Q: The target is a lipoprotein from Paracoccaceae, possibly just one domain of it: MPRNITLALLPVLALAACGTPQEQCISRNTSEYRVVSNLLAEVEGNLARGYAWEEREVTRTEWDDCRAVVRNRKGEPVMVSRPCLRNVADTQRYRVPIDPAAEARKRDNLIARRAALAPTANAAIAACKTAYPETKK

The starting nanobody, numbered sequentially along its chain, is: QVQLVESGGGLVRTGGSLRLSCAASGSTFSLGIRKWYRQAPGLQREWIATILIDGGTDYASSVEGRFTGSRENEETVYLYLNNLEPEDTAVYYCEVTPALGLPTYWGQGTQVTVSS

Here is the predicted structure of the unmutated complex.
Amino acid sequence: MPRNITLALLPVLALAACGTPQEQCISRNTSEYRVVSNLLAEVEGNLARGYAWEEREVTRTEWDDCRAVVRNRKGEPVMVSRPCLRNVADTQRYRVPIDPAAEARKRDNLIARRAALAPTANAAIAACKTAYPETKK
Amino acid sequence: QVQLVESGGGLVRTGGSLRLSCAASGSTFSLGIRKWYRQAPGLQREWIATILIDGGTDYASSVEGRFTGSRENEETVYLYLNNLEPEDTAVYYCEVTPALGLPTYWGQGTQVTVSS
């Protein structure tokens, strides 16, 4: 029975995700809906606070451990740690003003977009539940 | 049906800390965006934190820097309350906006009391 040929191709992507096979299927197939939902939540937070956040990249210097391979008395390579200075990228967050009317229009547009995505997301969820029935629910 | 259970409230002194939990049950997709609200006596319910589907967080200005939200998994989120002040005394509620077409669900709330 030639049932074994396809088994080697599947596992790599599943190992990258948390959750059951059904949960992974749903996550993969509802991504735009989830992105819009996250954006809507951020816009709602901006409206509730009255400001938004932006980020800028800054550079800072820190002491770190740098790895080197050196040879011991027997000529064998060994890993050692040495102190070094590194410039590292960092992110600084700061408040920015919002235009409340413009932000409210963003909210309304995102609500409409989420609603437009709903039929496709529901179909994907149903298909995932059929393809990967849960065994421990 | 989505069910929410908040826990972890209690009595704490000014400057103290608490960890609130919100555990949800139901469909995996229905456990999406999680929000924290609170209601002090005589006041309207106030949004304080959002925990996004990907685990990102957002906060009201009244709690920024003192409260930290986190997601353990799709079912359970936490809210860490640090440097508590008497003004933080309230019933704390967890809210989930579940799968498409389902209503927003609220828990029963957990009381936090901060003494002077």
């Amino acid at each position: 029975m030639p049932r074994n040929i396809t088994l080697a191709l599947l596992p790599v992507l599943a190992l990258a995700a948390c959750g059951t096979p059904q949960e992974q299927c749903i996550s993969r197939n509802t991504s735009e809906y989830r992105v819009v939902s996250n954006l809507l939540a951020e816009v709602e937070g901006n409206l509730a606070r009255g400001y938004a956040w932006e980020e800028r990249e800054v550079t800072r210097t820190e002491w770190d451990d740098c790895r080197a391979v050196v040879r011991n008395r027997k000529g064998e390579p060994v890993m050692v740690s040495r102190p070094c200075l590194r410039n590292v990228a960092d992110t600084q967050r700061y408040r920015v003003p919002i235009d409340p009317a413009a932000e409210a229009r963003k909210r309304d547009n995102l609500i409409a977009r989420r609603a437009a995505l709903a039929p496709t997301a529901n179909a994907a969820i149903a298909a995932c539940k059929t393809a990967y029935p849960e065994t421990k629910k | 049906q989505v069910q929410l259970v908040e826990s972890g409230g209690g009595l704490v002194r000014t400057g103290g800390s608490l960890r609130l939990s919100c555990a949800a049950s139901g469909s995996t997709f229905s456990l999406g965006i999680r929000k924290w609200y609170r209601q002090a006596p005589g006041l309207q319910r106030e949004w304080i934190a959002t925990i996004l589907i990907d685990g990102g967080t957002d906060y009201a200005s009244s709690v920024e820097g003192r409260f930290t939200g986190s997601r353990e998994n799709e079912e359970t989120v936490y809210l860490y309350l640090n440097n508590l002040e008497p003004e933080d005394t309230a019933v704390y509620y967890c809210e989930v906006t579940p799968a498409l077409g389902l209503p927003t669900y609220w828990g029963q709330g957990t009381q936090v009391t901060v003494s002077s």

A: All structures and changes in binding here come from computation, not measurement.

Q: What does K35Y+I53H+Y59Q do? The binder's K35 in CDR1 forms a salt bridge with target E44. In CDR2, I53 rests against target R34, and Y59's backbone hydrogen-bonds to target R49.

A: It is predicted to impair binding severely, leaving no reliable pose. Losing the charge pair may matter, but the edits cannot be separated.

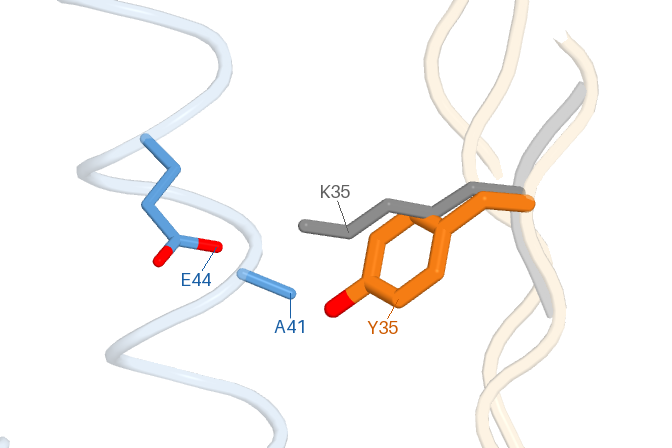
K35Y overlaid on the earlier pose near target A41 and E44, with the old side chain gray, the new one orange and target residues blue. The close-ups each come from a single predicted structure, whose polar contacts are dashed; the text goes by what most predictions agree on, which may be fewer bonds.

Q: And I33K alone? This CDR1 isoleucine lies against target S37 and A41.

A: That single edit is predicted to impair binding greatly, and the placement becomes uncertain. This small, uncharged patch of helix probably suits a hydrophobic side chain and cannot compensate a buried charge.

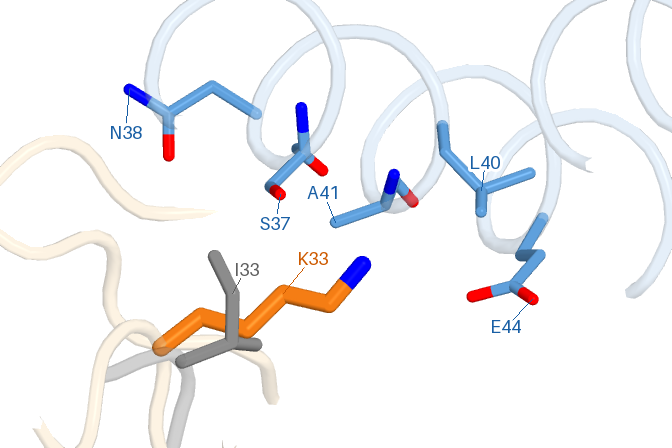
I33K overlaid on the earlier pose near target S37, N38 and A41.

Q: What about T28I+F29S+L100R? T28 and F29 in CDR1 make no lasting contact, while L100 in CDR3 touches target A118 and N122.

A: A large loss of binding is predicted, with no trustworthy pose. Arginine could be repelled by nearby target arginines, though the CDR1 edits may also contribute.

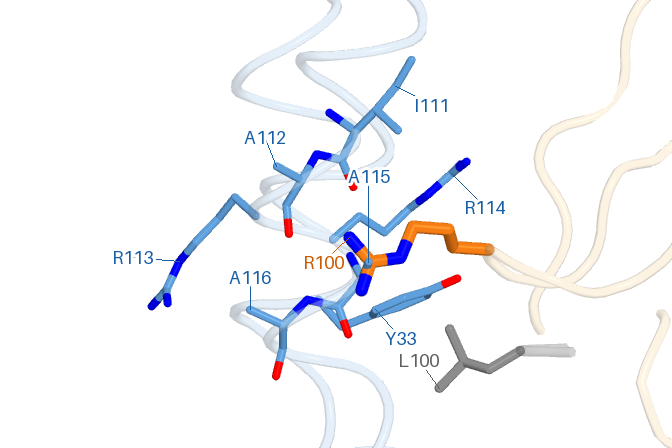
L100R overlaid on the earlier pose near target Y33, R114 and A115.

Q: How does T28S+F29Y+D58G fare? Besides those two CDR1 positions, it changes D58 in CDR2, which pairs with target R49.

A: It too is predicted to impair binding heavily, and no dependable complex emerges. Glycine cannot keep the salt bridge, a plausible but unisolated cause.

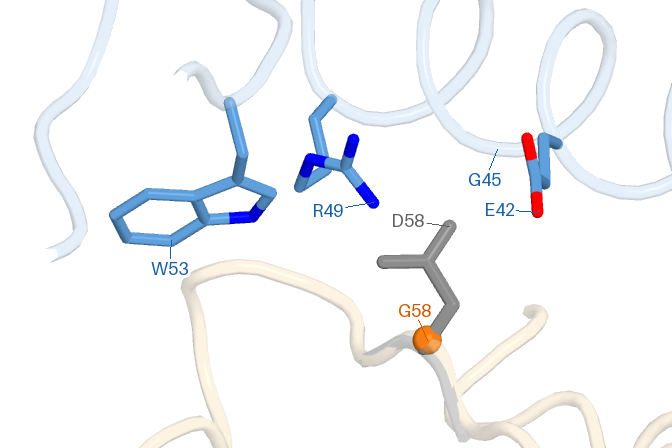
D58G overlaid on the earlier pose near target E42, G45 and R49.

Q: What happens with L52F? The CDR2 leucine sits against target N38.

A: This is predicted to improve binding, and the mutant becomes the incumbent. F52 covers target N38, A41 and E42, so the ring probably fills space that leucine leaves open. The binder's I53 also settles against N38, and its S61 now hydrogen-bonds to target Y51.

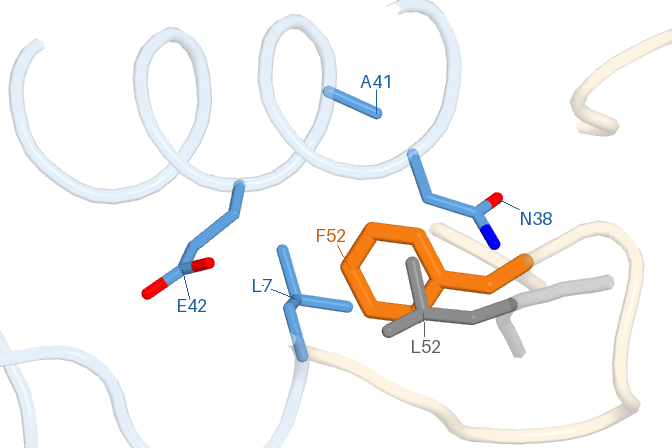
L52F beside target N38, A41 and E42.

Q: And F52G+D54Q+D58Q? It replaces that ring, D58 with its salt bridge, and D54, which only grazes target N38.

A: Predicted binding is about unchanged, so the incumbent stays. The pose shifts and G52 hardly reaches the target. However, Q54 hydrogen-bonds to target S27 and R34, while Q58 lies against target A41 and E42 and hydrogen-bonds to R49. These contacts may offset the missing ring.

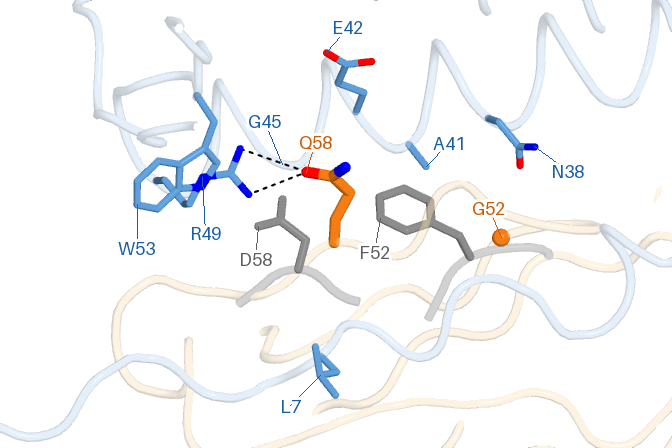
D58Q and F52G near target N38, A41, E42 and R49.

Q: What does I53Q+D54Y+T97D do? I53 contacts target R34 and N38, with a backbone hydrogen bond to the latter. D54 skims N38, and T97 in CDR3 skims target R114.

A: The combination is predicted to impair binding. In a different pose, Q53 holds target N38 but leaves R34, Y54 reaches target L39 and E42, and D97 has no stable partner. The new contacts apparently fail to repay the rearrangement.

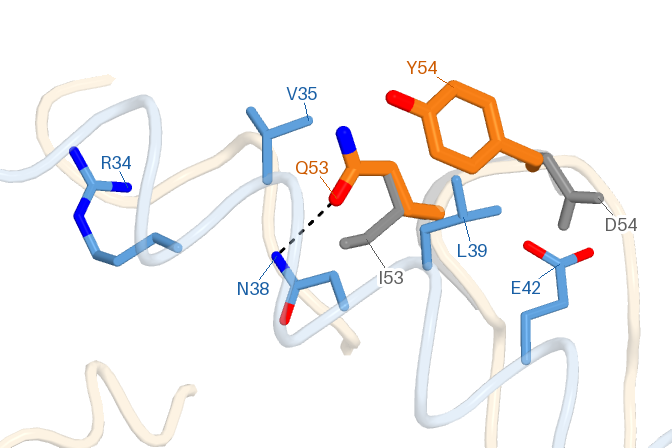
I53Q and D54Y near target R34, N38, L39 and E42, with the old binder overlaid on the new pose.

Q: How about I53P+D58E+A99V? I53 and D58 hold target R34, N38 and R49, while A99 in CDR3 touches target Y33 and hydrogen-bonds to it through the backbone.

A: It is predicted to impair binding sharply, with no credible pose. Proline may distort CDR2, or the longer glutamate may misplace its charge.

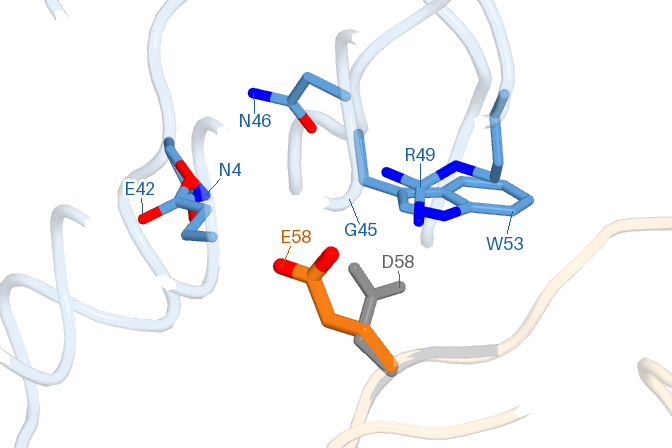
D58E overlaid on the earlier pose near target E42, G45 and R49.

Q: And T28I+F52Y+I53L? T28 has no steady partner, F52 covers target N38, A41 and E42, and I53 meets R34 and N38.

A: These edits are predicted to impair binding greatly. Y52 keeps the ring's contacts, and I28 brushes target I125 and K129. L53 retains only target R34, and the binder's Y59 loses its bond to target R49. CDR2 may sit less well, though these changes hardly explain so large a drop.

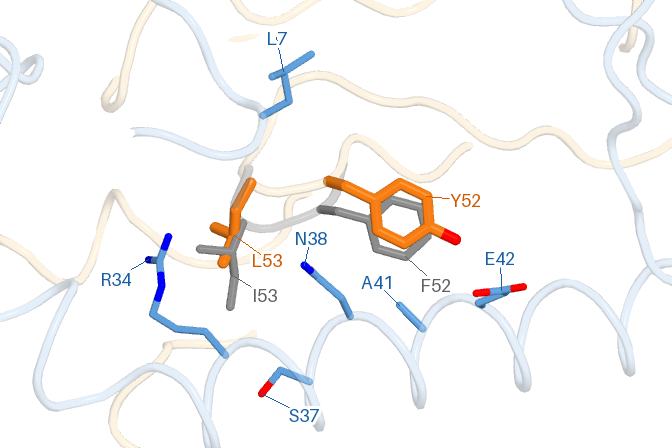
F52Y and I53L beside target R34, N38, A41 and E42.

Q: What comes of F29L+D54G+A99N? F29 has no lasting contact, D54 grazes target N38, and A99 engages target Y33.

A: Together they are predicted to improve binding, giving a new incumbent. N99 hydrogen-bonds to target N122, and the binder's L100 takes over the backbone bond to Y33. Neither L29 nor G54 makes steady contact. The amide pairing may help, as may a more flexible CDR2, but no edit can be credited alone.

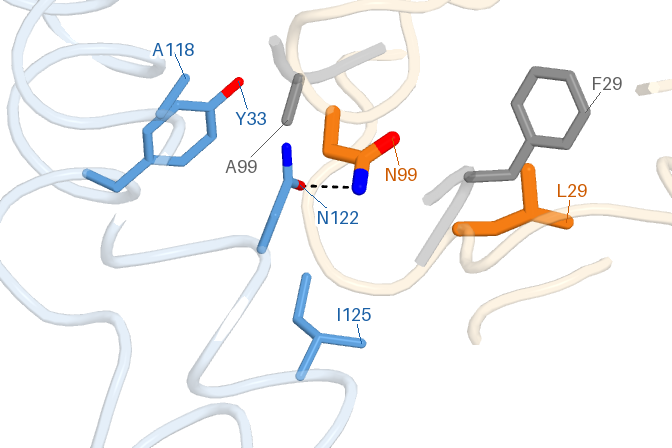
A99N and F29L, shown with target Y33, A118, N122 and I125.

Q: What about S30G+I53P+D58Y? S30 in CDR1 brushes target I26, I53 contacts target R34 and N38, and D58 pairs with target R49.

A: The mutant is predicted to impair binding severely and has no reliable pose. A proline in CDR2 and the loss of the acidic side chain are both suspects.

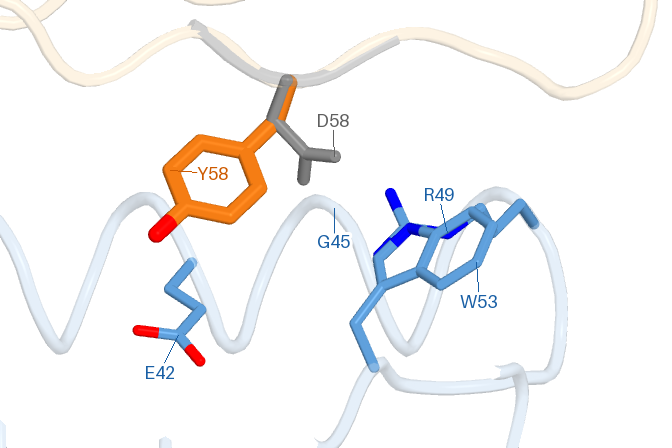
D58Y overlaid on the earlier pose near target E42, G45 and R49.

Q: And T97E alone? The threonine only just reaches target R114.

A: The prediction shows essentially no change in binding. E97 forms a salt bridge with R114 but also approaches target E44, so attraction and repulsion may cancel.

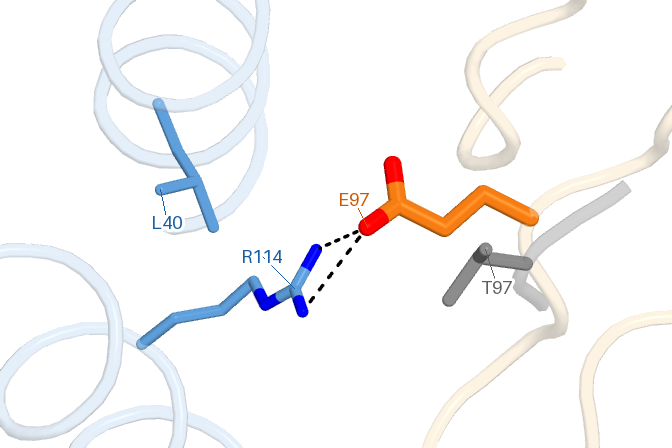
T97E beside target L40 and R114.

Q: How does T28Q+L31F+L100M fare? T28 now hydrogen-bonds to target K129, and L31 in CDR1 nestles among target T30, Y33, R34 and I125. L100 contacts target Y33, A115 and A118.

A: It is predicted to leave binding about level. Q28 loses K129, but the backbone of binder S27 picks it up. F31 adds target I26, while M100 keeps the backbone bond to Y33 and lies against A118 and N122. This looks like an even exchange.

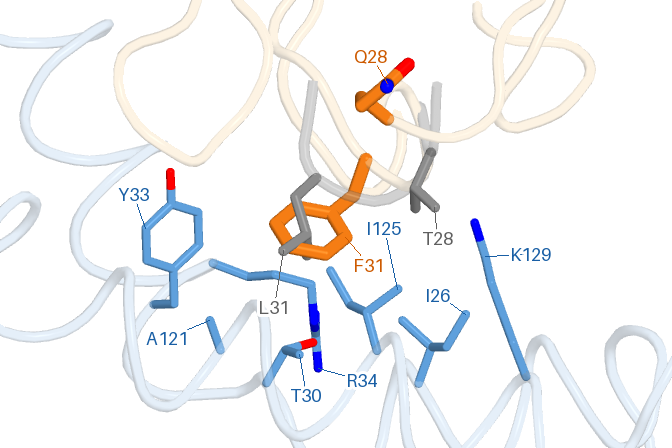
L31F and T28Q near target I26, T30, Y33, I125 and K129.

Q: What does S30G do by itself, given the serine's faint contact with target I26?

A: Predicted binding holds steady. G30 loses that contact, which probably contributes little. This suggests that the CDR2 edits drive the loss in S30G+I53P+D58Y.

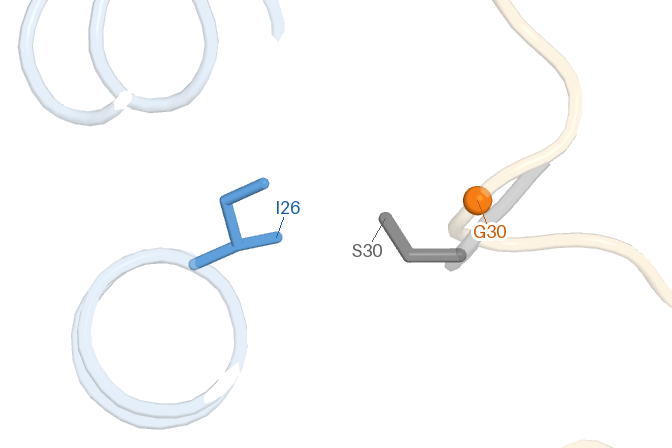
S30G beside target I26.

Q: And T28A+Y59W+P98T? T28 bonds to target K129, Y59's backbone bonds to target R49, and P98 in CDR3 grazes target Y33.

A: No appreciable change in binding is predicted. W59 keeps the backbone bond, which needs no particular side chain, and T98 still grazes Y33. A28 gives up K129, so that bond seems dispensable.

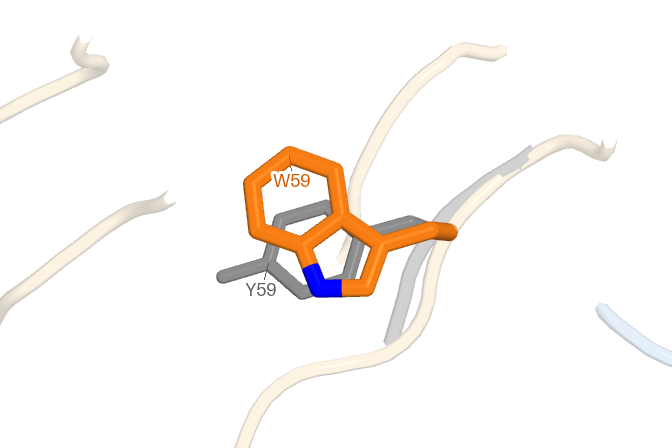
Y59W, with no target residue close enough to draw.

Q: What about Y59W+T97D+L100Q? Y59 bonds to target R49, T97 skims target R114, and L100 contacts target Y33, A115 and A118.

A: This is predicted to leave binding much the same. W59 retains its bond, D97 forms a salt bridge with target R114, and the binder's N99 also engages that arginine. Q100 trades the leucine's contacts for a hydrogen bond to target N122. Polar gains may balance the lost hydrophobic contact.

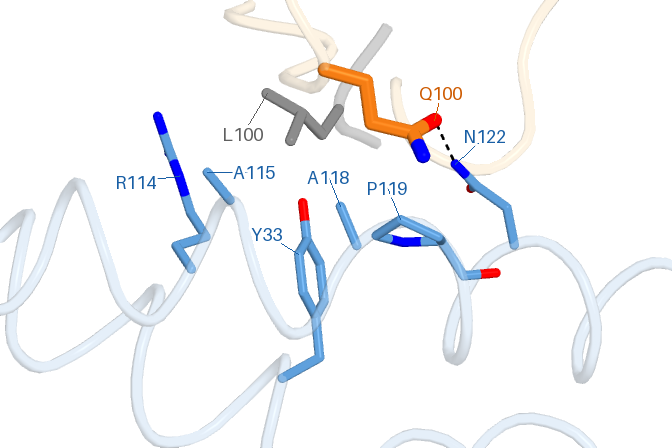
L100Q near target Y33, R114, A115, A118 and N122.

Q: Which design is best overall?

A: The incumbent, carrying F29L+L52F+D54G+A99N, is predicted to bind far better than the start: QVQLVESGGGLVRTGGSLRLSCAASGSTLSLGIRKWYRQAPGLQREWIATIFIGGGTDYASSVEGRFTGSRENEETVYLYLNNLEPEDTAVYYCEVTPNLGLPTYWGQGTQVTVSS

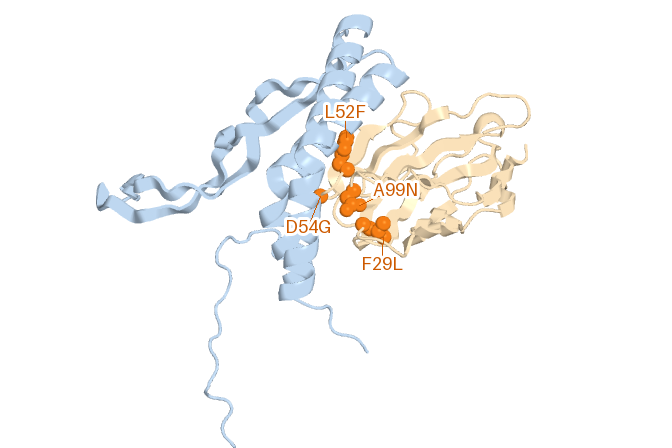
The final complex, with the target pale blue, the binder pale orange and the changed side chains as orange spheres.

Q: What does this target want from a binder?

A: The predictions favor hydrophobic cover along the target helix running from T30 to A48, supplied by binder L31, I33, W47, F52 and I53. The clearest evidence is for phenylalanine over leucine at 52 and against lysine at 33.

Complementary charges border that cover: binder K35 with target E44, D58 with target R49, and framework E64 with target R93. In CDR3, the favored design pairs N99 with target N122 and rests L100 against target Y33, A115 and A118. It also has L29 and G54, which arrive together with N99.

Binder positions 28, 30, 97 and 98 appear tolerant, and a salt bridge from 97 brings no net predicted gain. The predictions argue for caution in replacing K35 or I53, putting arginine at 100, or putting glycine, glutamate or tyrosine at 58, although each of those losses involves accompanying edits.